User: The target is a DivIVA domain-containing protein from Actinomyces.

Target sequence: MTNDDRTPIAPVPELPPVTREPPAVALTASSTRAQSFAVVRFRQGYRVQDVDRLMNEAATTLAAWEAAGAGAATTAGAVTAAGSAVPAGVSLQSRQVSDVLFPTTMFRPGYDQEEVDEFLDEVARTLRTWENWA

Starting binder sequence: SPEERVERLFEEAKAALRAARRAGASESELAEIAMTVLDNYYLLREVRAAGVLTREQEKEARRKAKSVSEAQPSSEEFIRYVLRRFGLDD

Modelled complex:
Amino acid sequence: MTNDDRTPIAPVPELPPVTREPPAVALTASSTRAQSFAVVRFRQGYRVQDVDRLMNEAATTLAAWEAAGAGAATTAGAVTAAGSAVPAGVSLQSRQVSDVLFPTTMFRPGYDQEEVDEFLDEVARTLRTWENWA
Amino acid sequence: SPEERVERLFEEAKAALRAARRAGASESELAEIAMTVLDNYYLLREVRAAGVLTREQEKEARRKAKSVSEAQPSSEEFIRYVLRRFGLDD
């Protein structure tokens, strides 16, 4: 008796690679770096140095999310990213932006508080969208 | 404390308005300083009531101050209102 009744195994259907489309967001690292605010002199304003520092951190964090989003949209990047919820280089959370308090000034140039607050609301929304996607 | 910090901001704004008036600052400049006085007045009230300082309270205080300013018939009347309310019209 020959025990050679193995038929060739039918090819296993290839599973499609798993990818994730990044979310649509209003702000990018680039647009955040390009953002400017009115400078006020006689009205109370936010200290320029502290706002600029936060903007730099926001732009860096958005760049990290954008890189993760681009990677997850490809087959190779999606495989690599499967083990990590938060990409390297994310340093600023949506909640931190929502809760930030800046020093104010009337004795040095300051940024218009309404303009800064309106932009930070958009930063917080953009960061929350990324954080929910991850 | 957050209350002590806001009290300092309020006192500084009042002093700035008094000094600017004495120095002959323009109506536009005086109106801007007067808004800062009201902003910090309402923020102090929010912080005293809540015991904490938040960015949402800063926004609320500015909204209340803006409402008072908009209720005045002119920039000059607004400045006078703030000067009289806080005893700065000497």

Reply: All structures and binding effects here are computed estimates, which only experiments could confirm.

User: The first round is E29->R, in the binder's second helix, where the glutamate rests against target F42. What happens?

Reply: Predicted binding is reduced. The arginine still meets F42, but binder M35 and D39 lose their contacts with target R43, including a salt bridge. Added positive charge near that arginine may unsettle the patch. The starting sequence remains the working design.

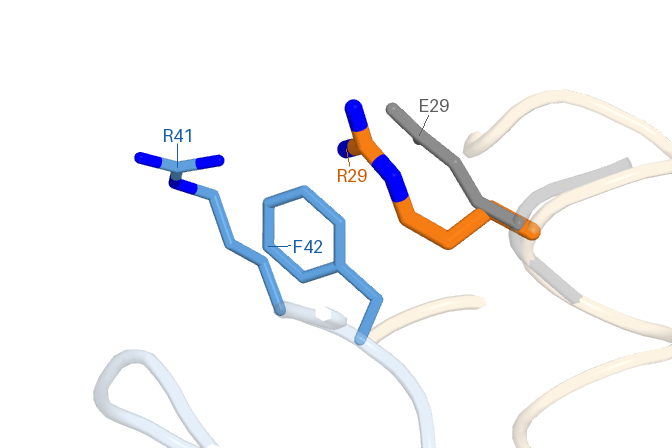
E29->R beside target R41 and F42, with the old side chain gray, the new one orange and target residues blue. Only one of the repeated predictions is pictured each time, with dashes for its possible hydrogen bonds; some don't hold up in repeat predictions, and the text doesn't count them.

User: What about E29->R + E32->R? Both glutamates touch target F42, and E32 also touches target R43.

Reply: The pair comes out behind in the prediction, with no reliable placement on the target. Two acids become bases near R43, so repulsion is plausible, but E29->R was already unfavorable alone and the second mutation's share is unclear.

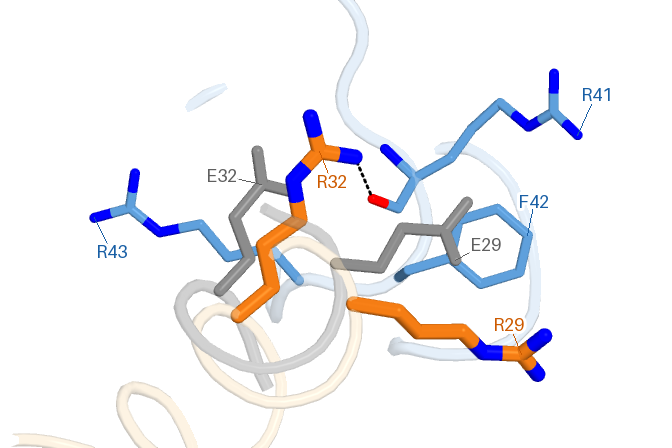
E29->R + E32->R with target R41, F42 and R43.

User: Next is E29->Y + N40->Q. Besides E29's contact with target F42, this involves N40, which hydrogen-bonds to target Q44.

Reply: Computed binding goes down, and the binding geometry becomes uncertain. Tyrosine may be too bulky beside F42, or the longer glutamine may misplace the amide that met Q44.

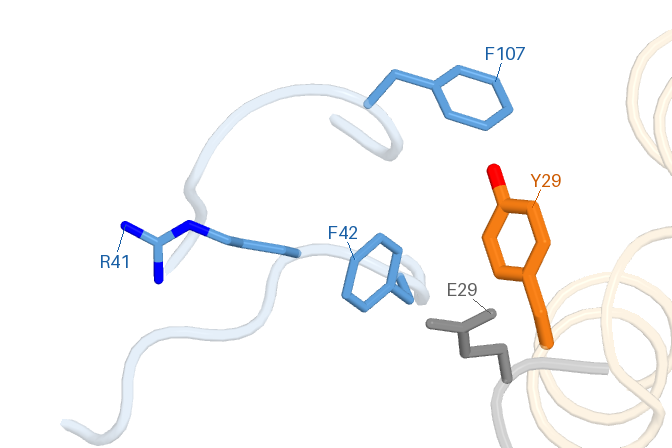
E29->Y with target R41, F42 and F107.

User: And E29->R + R55->L? R55, in the third helix, forms salt bridges with target D117 and D121, lies against target V100 and L120, and hydrogen-bonds to the target backbone at S98.

Reply: Predicted binding is sharply reduced, with no dependable pose. E29->R alone cost less, which points to R55->L for the extra damage. Leucine offers a greasy surface but can supply neither the salt bridges nor the hydrogen bond.

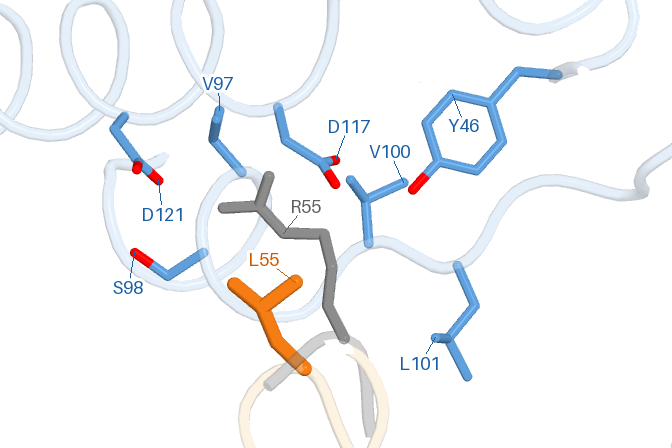
R55->L overlaid on the earlier pose, near target S98, V100, D117 and D121.

User: How does T36->A + R55->A fare? Along with R55, it replaces a second-helix threonine that touches target Q44 and M106 and hydrogen-bonds to Q44's backbone.

Reply: It falls far behind in the prediction, and no convincing complex emerges. Alanine removes polar contacts and packing on both helices at once, so the loss cannot be divided between them.

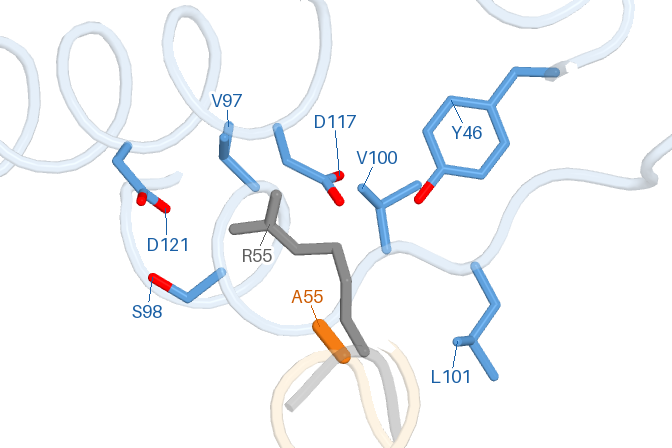
R55->A overlaid on the earlier pose, near target S98, V100, D117 and D121.

User: What does N40->L + T54->F do? N40 has its hydrogen bond to target Q44, while T54, in a loop, only grazes target L101.

Reply: Computed binding goes down steeply, leaving the pose unresolved. Leucine cannot replace asparagine's hydrogen bond, and a phenyl ring may crowd the loop. Either could be responsible.

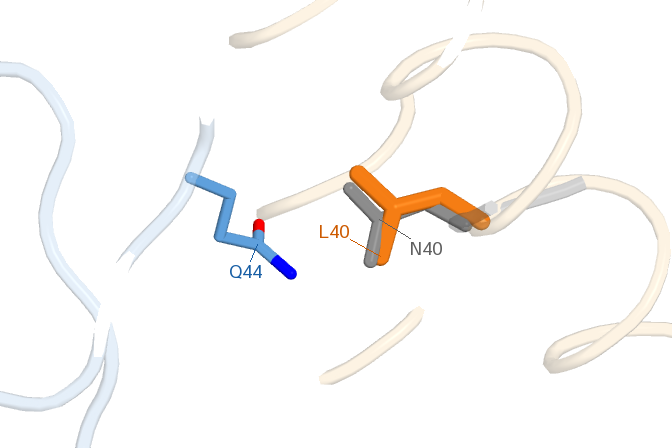
N40->L overlaid on the earlier pose, beside target Q44.

User: Then E12->G, in the first helix, where the glutamate has no lasting contact with the target?

Reply: Predicted binding is improved, and this becomes the working design. Glycine makes no lasting contact either, and binder R55 loses its hydrogen bond to target S98, so the contacts do not explain the gain.

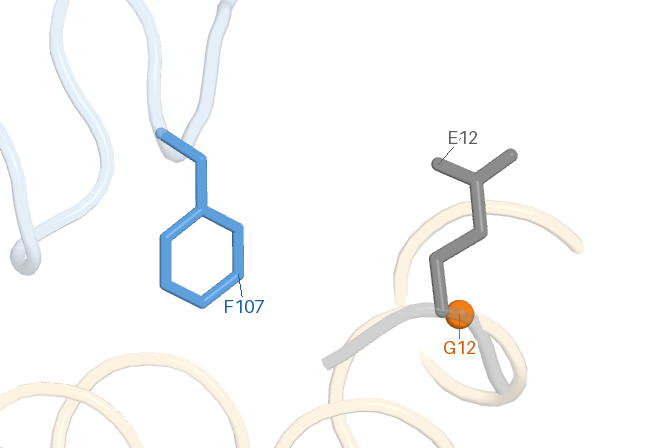
E12->G with target F107.

User: Now E29->Q + L53->V. E29 sits against target F42, and the loop residue L53 against target L101.

Reply: Predicted binding is essentially unchanged, so neither is kept. Both contacts persist, suggesting that position 29 can do without its negative charge and that a smaller hydrophobic residue suffices at 53.

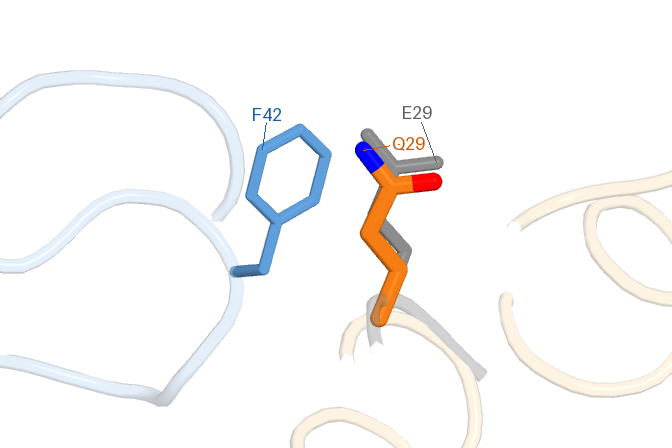
E29->Q beside target F42.

User: What about R55->H + E58->D? R55 still bridges target D117 and D121 and touches V100 and L120; E58, on the same helix, hydrogen-bonds to target Y46.

Reply: This comes out far behind in the prediction, without a trustworthy pose. Histidine is shorter than arginine and mostly neutral, and aspartate is shorter than glutamate, so both may fall short of their partners.

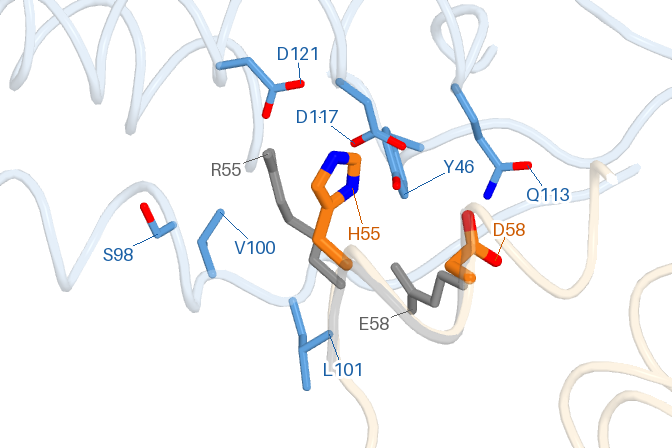
R55->H + E58->D overlaid on the earlier pose, near target Y46, V100, D117 and D121.

User: And E58->D + K59->L? E58 has that bond to target Y46, while K59 lies against target D117 and forms a salt bridge with D121.

Reply: Computed binding drops heavily, and the binder finds no settled position. Leucine would put an uncharged group beside two acids, a likely penalty. However, E58->D appears in both of these pairs and may contribute too.

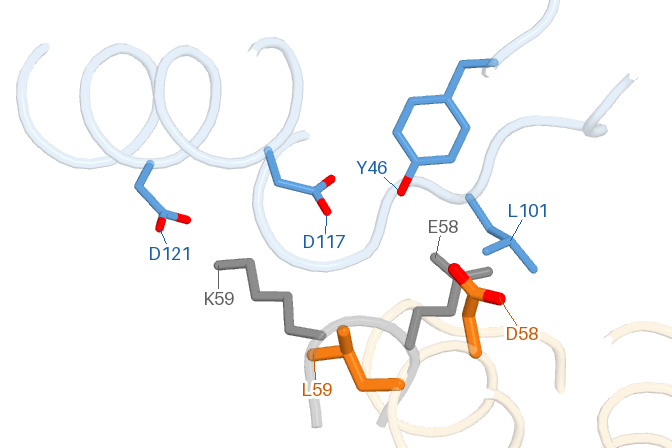
E58->D + K59->L with target Y46, L101, D117 and D121.

User: Next comes L9->R + E32->Q. L9, in the first helix, brushes target Q44 and T104. E32 contacts target F42 and R43 and hydrogen-bonds to R43's backbone.

Reply: The pair comes out ahead in the prediction, and both join the working design. R9 brushes the same residues, while Q32 keeps the packing but loses the backbone bond. No new contact accounts for the gain, and neither mutation can be credited alone.

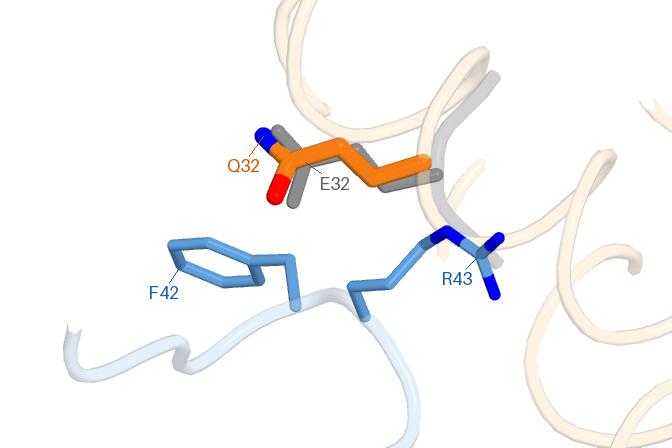
E32->Q with target F42 and R43.

User: What of R55->K + R62->K? R55 engages target V100, D117, L120 and D121. R62, further along the third helix, touches target Q113 and forms a salt bridge with D117.

Reply: Predicted binding is greatly reduced, and the model cannot place the binder with confidence. Both charges are preserved, so charge alone seems insufficient. Arginine's reach and its flat group of hydrogen-bond donors probably matter at one or both positions.

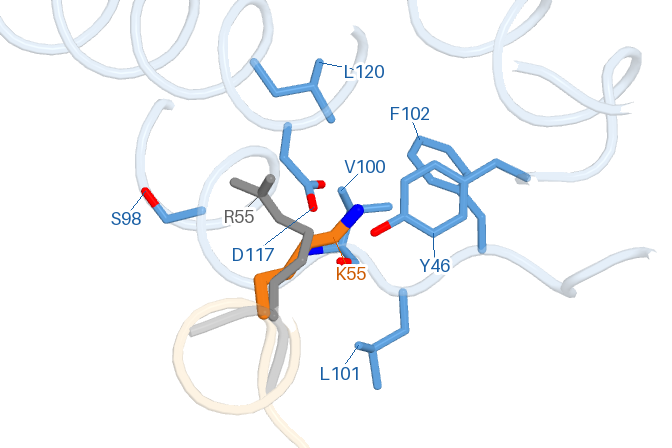
R55->K overlaid on the earlier pose, near target V100, D117 and L120.

User: How about M35->L + K66->P? M35, in the second helix, leans on target R43, and K66, in the third, scarcely reaches target E114.

Reply: Computed binding goes down a long way, with no clear pose. Proline lacks the backbone hydrogen a helix needs and may distort the helix carrying R55, K59 and R62, though the leucine cannot be cleared.

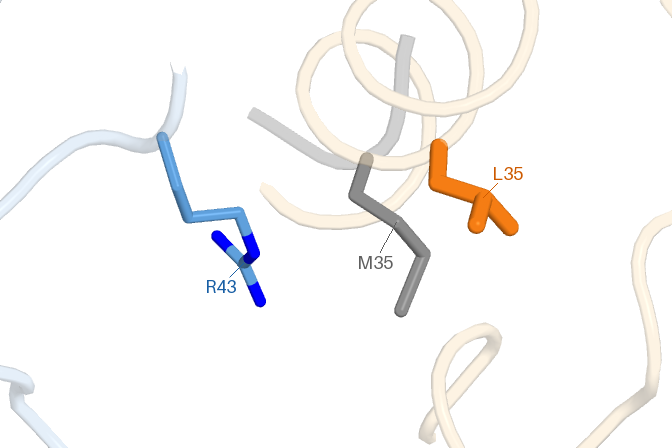
M35->L overlaid on the earlier pose, beside target R43.

User: And I33->K + L53->E? I33, in the second helix, nestles against target M106, while L53 now only skims target L101.

Reply: The variant lands far behind in the prediction, and its placement is unreliable. Both mutations put charges next to hydrophobic target side chains, where shedding water would probably be costly.

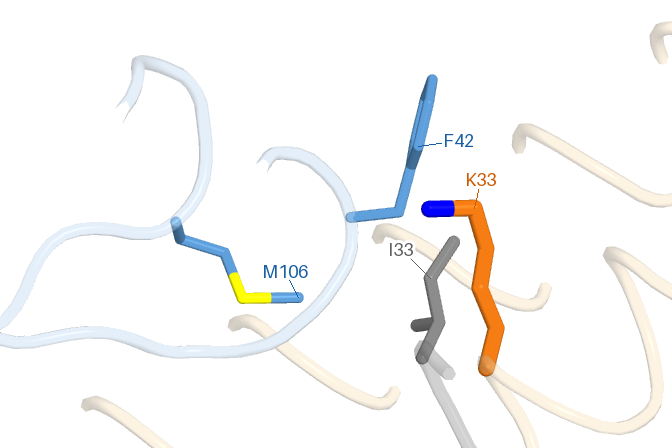
I33->K overlaid on the earlier pose, near target F42 and M106.

User: What does R62->N do, given the arginine's contact with target Q113 and salt bridge to D117?

Reply: Predicted binding is sharply reduced, and no well-defined complex remains. This single mutation isolates position 62 as important. Short, neutral asparagine cannot form the salt bridge and probably cannot span the gap.

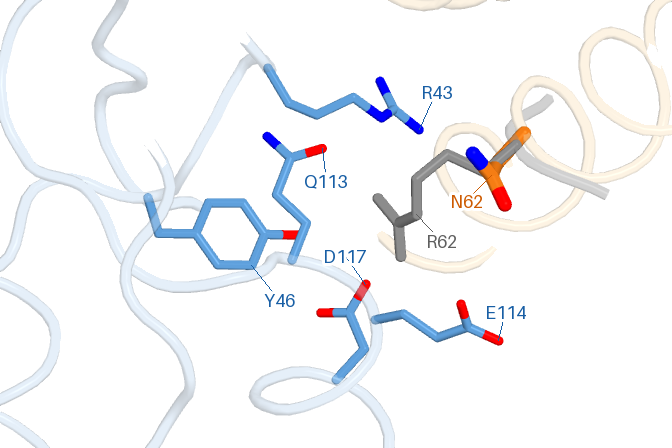
R62->N with target R43, Y46, Q113, E114 and D117.

User: Now M35->H + E58->Q. M35 rests on target R43, and E58 at this stage has only glancing contact with target Y46, L101 and Q113.

Reply: Computed binding goes up, and the working design takes both. H35 keeps the packing on R43 and adds a hydrogen bond to it, while Q58 grazes Y46 and L101. Binder R55 leaves target V100 but gains hydrogen bonds to the backbone of S98 and D117, and binder R62 gains one to target Q113. The histidine's bond may help, as may removing an acid near the target's acidic patch; their effects are not separated.

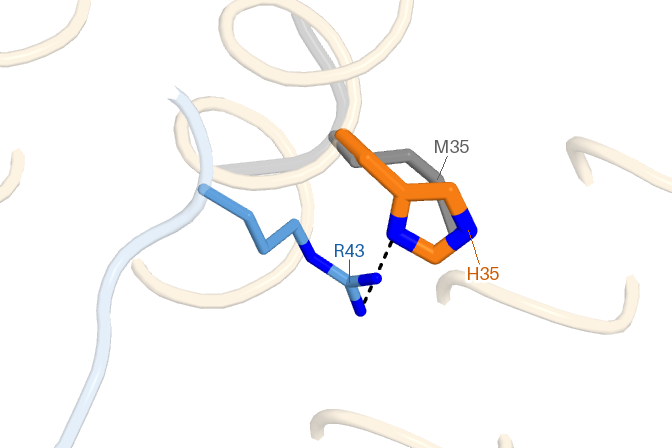
M35->H beside target R43.

User: What about R85->K, in the fourth helix, with no steady contact to the target?

Reply: Predicted binding is about the same, and it is not adopted. Lysine also stays off the interface, where swapping one basic residue for another plausibly matters little.

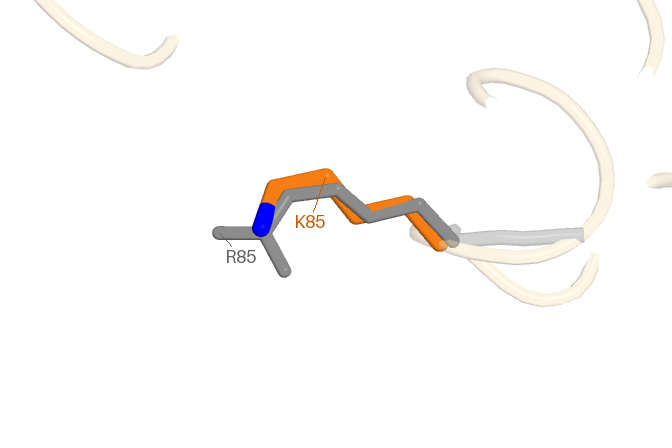
R85->K, with no target residue close enough to draw.

User: Then Q32->E + T36->S? Q32 touches target F42 and R43. T36 touches target Q44 and M106 and hydrogen-bonds to Q44's backbone.

Reply: Computed binding goes down, so the working design stays as it is. E32 keeps both contacts, and S36 keeps the hydrogen bond and M106 but no longer packs against Q44. Threonine's methyl group may matter, although the pair also reverses part of an earlier favorable round.

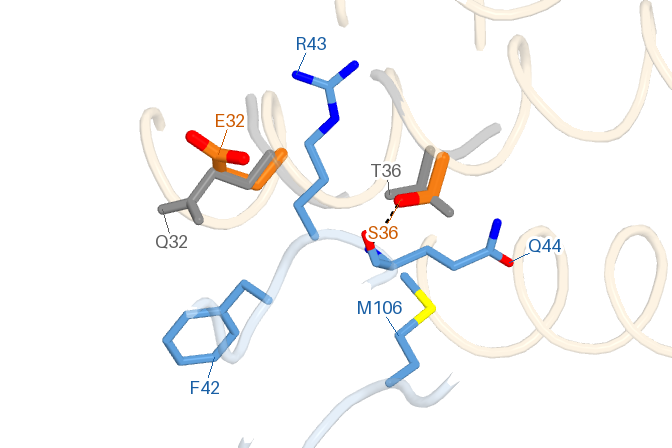
Q32->E + T36->S with target F42, R43, Q44 and M106.

User: And Y42->F, in the binder's second helix, where the tyrosine makes no sustained target contact?

Reply: Predicted binding is effectively unchanged, and the tyrosine stays. Phenylalanine makes no sustained contact either, so the hydroxyl seems to add little.

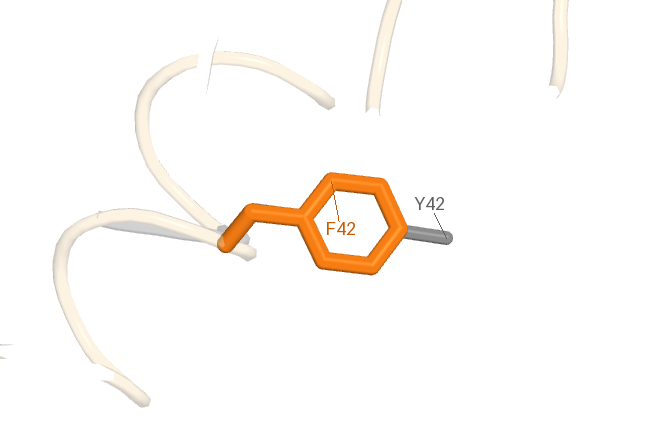
Binder Y42->F, with no target residue close enough to draw.

User: Which design is best overall?

Reply: The working design with L9->R + E12->G + E32->Q + M35->H + E58->Q. It comes out far ahead of the start in the prediction, with a confidently modelled interface.

Final sequence: SPEERVERRFEGAKAALRAARRAGASESELAQIAHTVLDNYYLLREVRAAGVLTREQQKEARRKAKSVSEAQPSSEEFIRYVLRRFGLDD

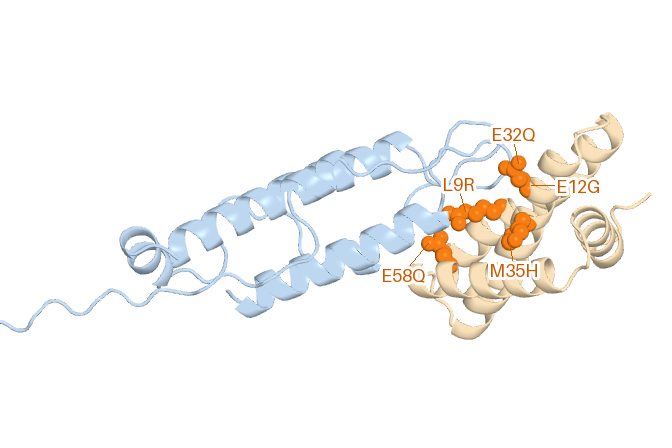
The final complex, with the target pale blue, the binder pale orange and side chains that differ from the start as orange spheres.

User: What does this target want from a binder?

Reply: The predictions favor a grip on two patches. At target D117 and D121, they favor long, basic side chains on the binder's third helix: R55, K59 and R62. The evidence is most direct for R62, and every variant that replaced R55 fared much worse in the prediction.

At target F42, R43, Q44, M106 and F107, they favor a mix of packing and polar contacts from the second helix. Hydrophobic I33 meets F42, M106 and F107; Q32 lies against F42 and R43; H35 hydrogen-bonds to R43 and D39 pairs with its charge; T36 and N40 hydrogen-bond to Q44. Around these patches, binder R9 touches target T104, A16 touches F107, and a hydrophobic residue at 53 meets L101.

The predictions argue against arginine at binder position 29 and against shortening or neutralizing the third helix's basic contacts. More tentatively, since these mutations came in pairs, they disfavor charges at 33 and 53, aspartate at 58, smaller residues at 36, replacing N40, and proline in the third helix.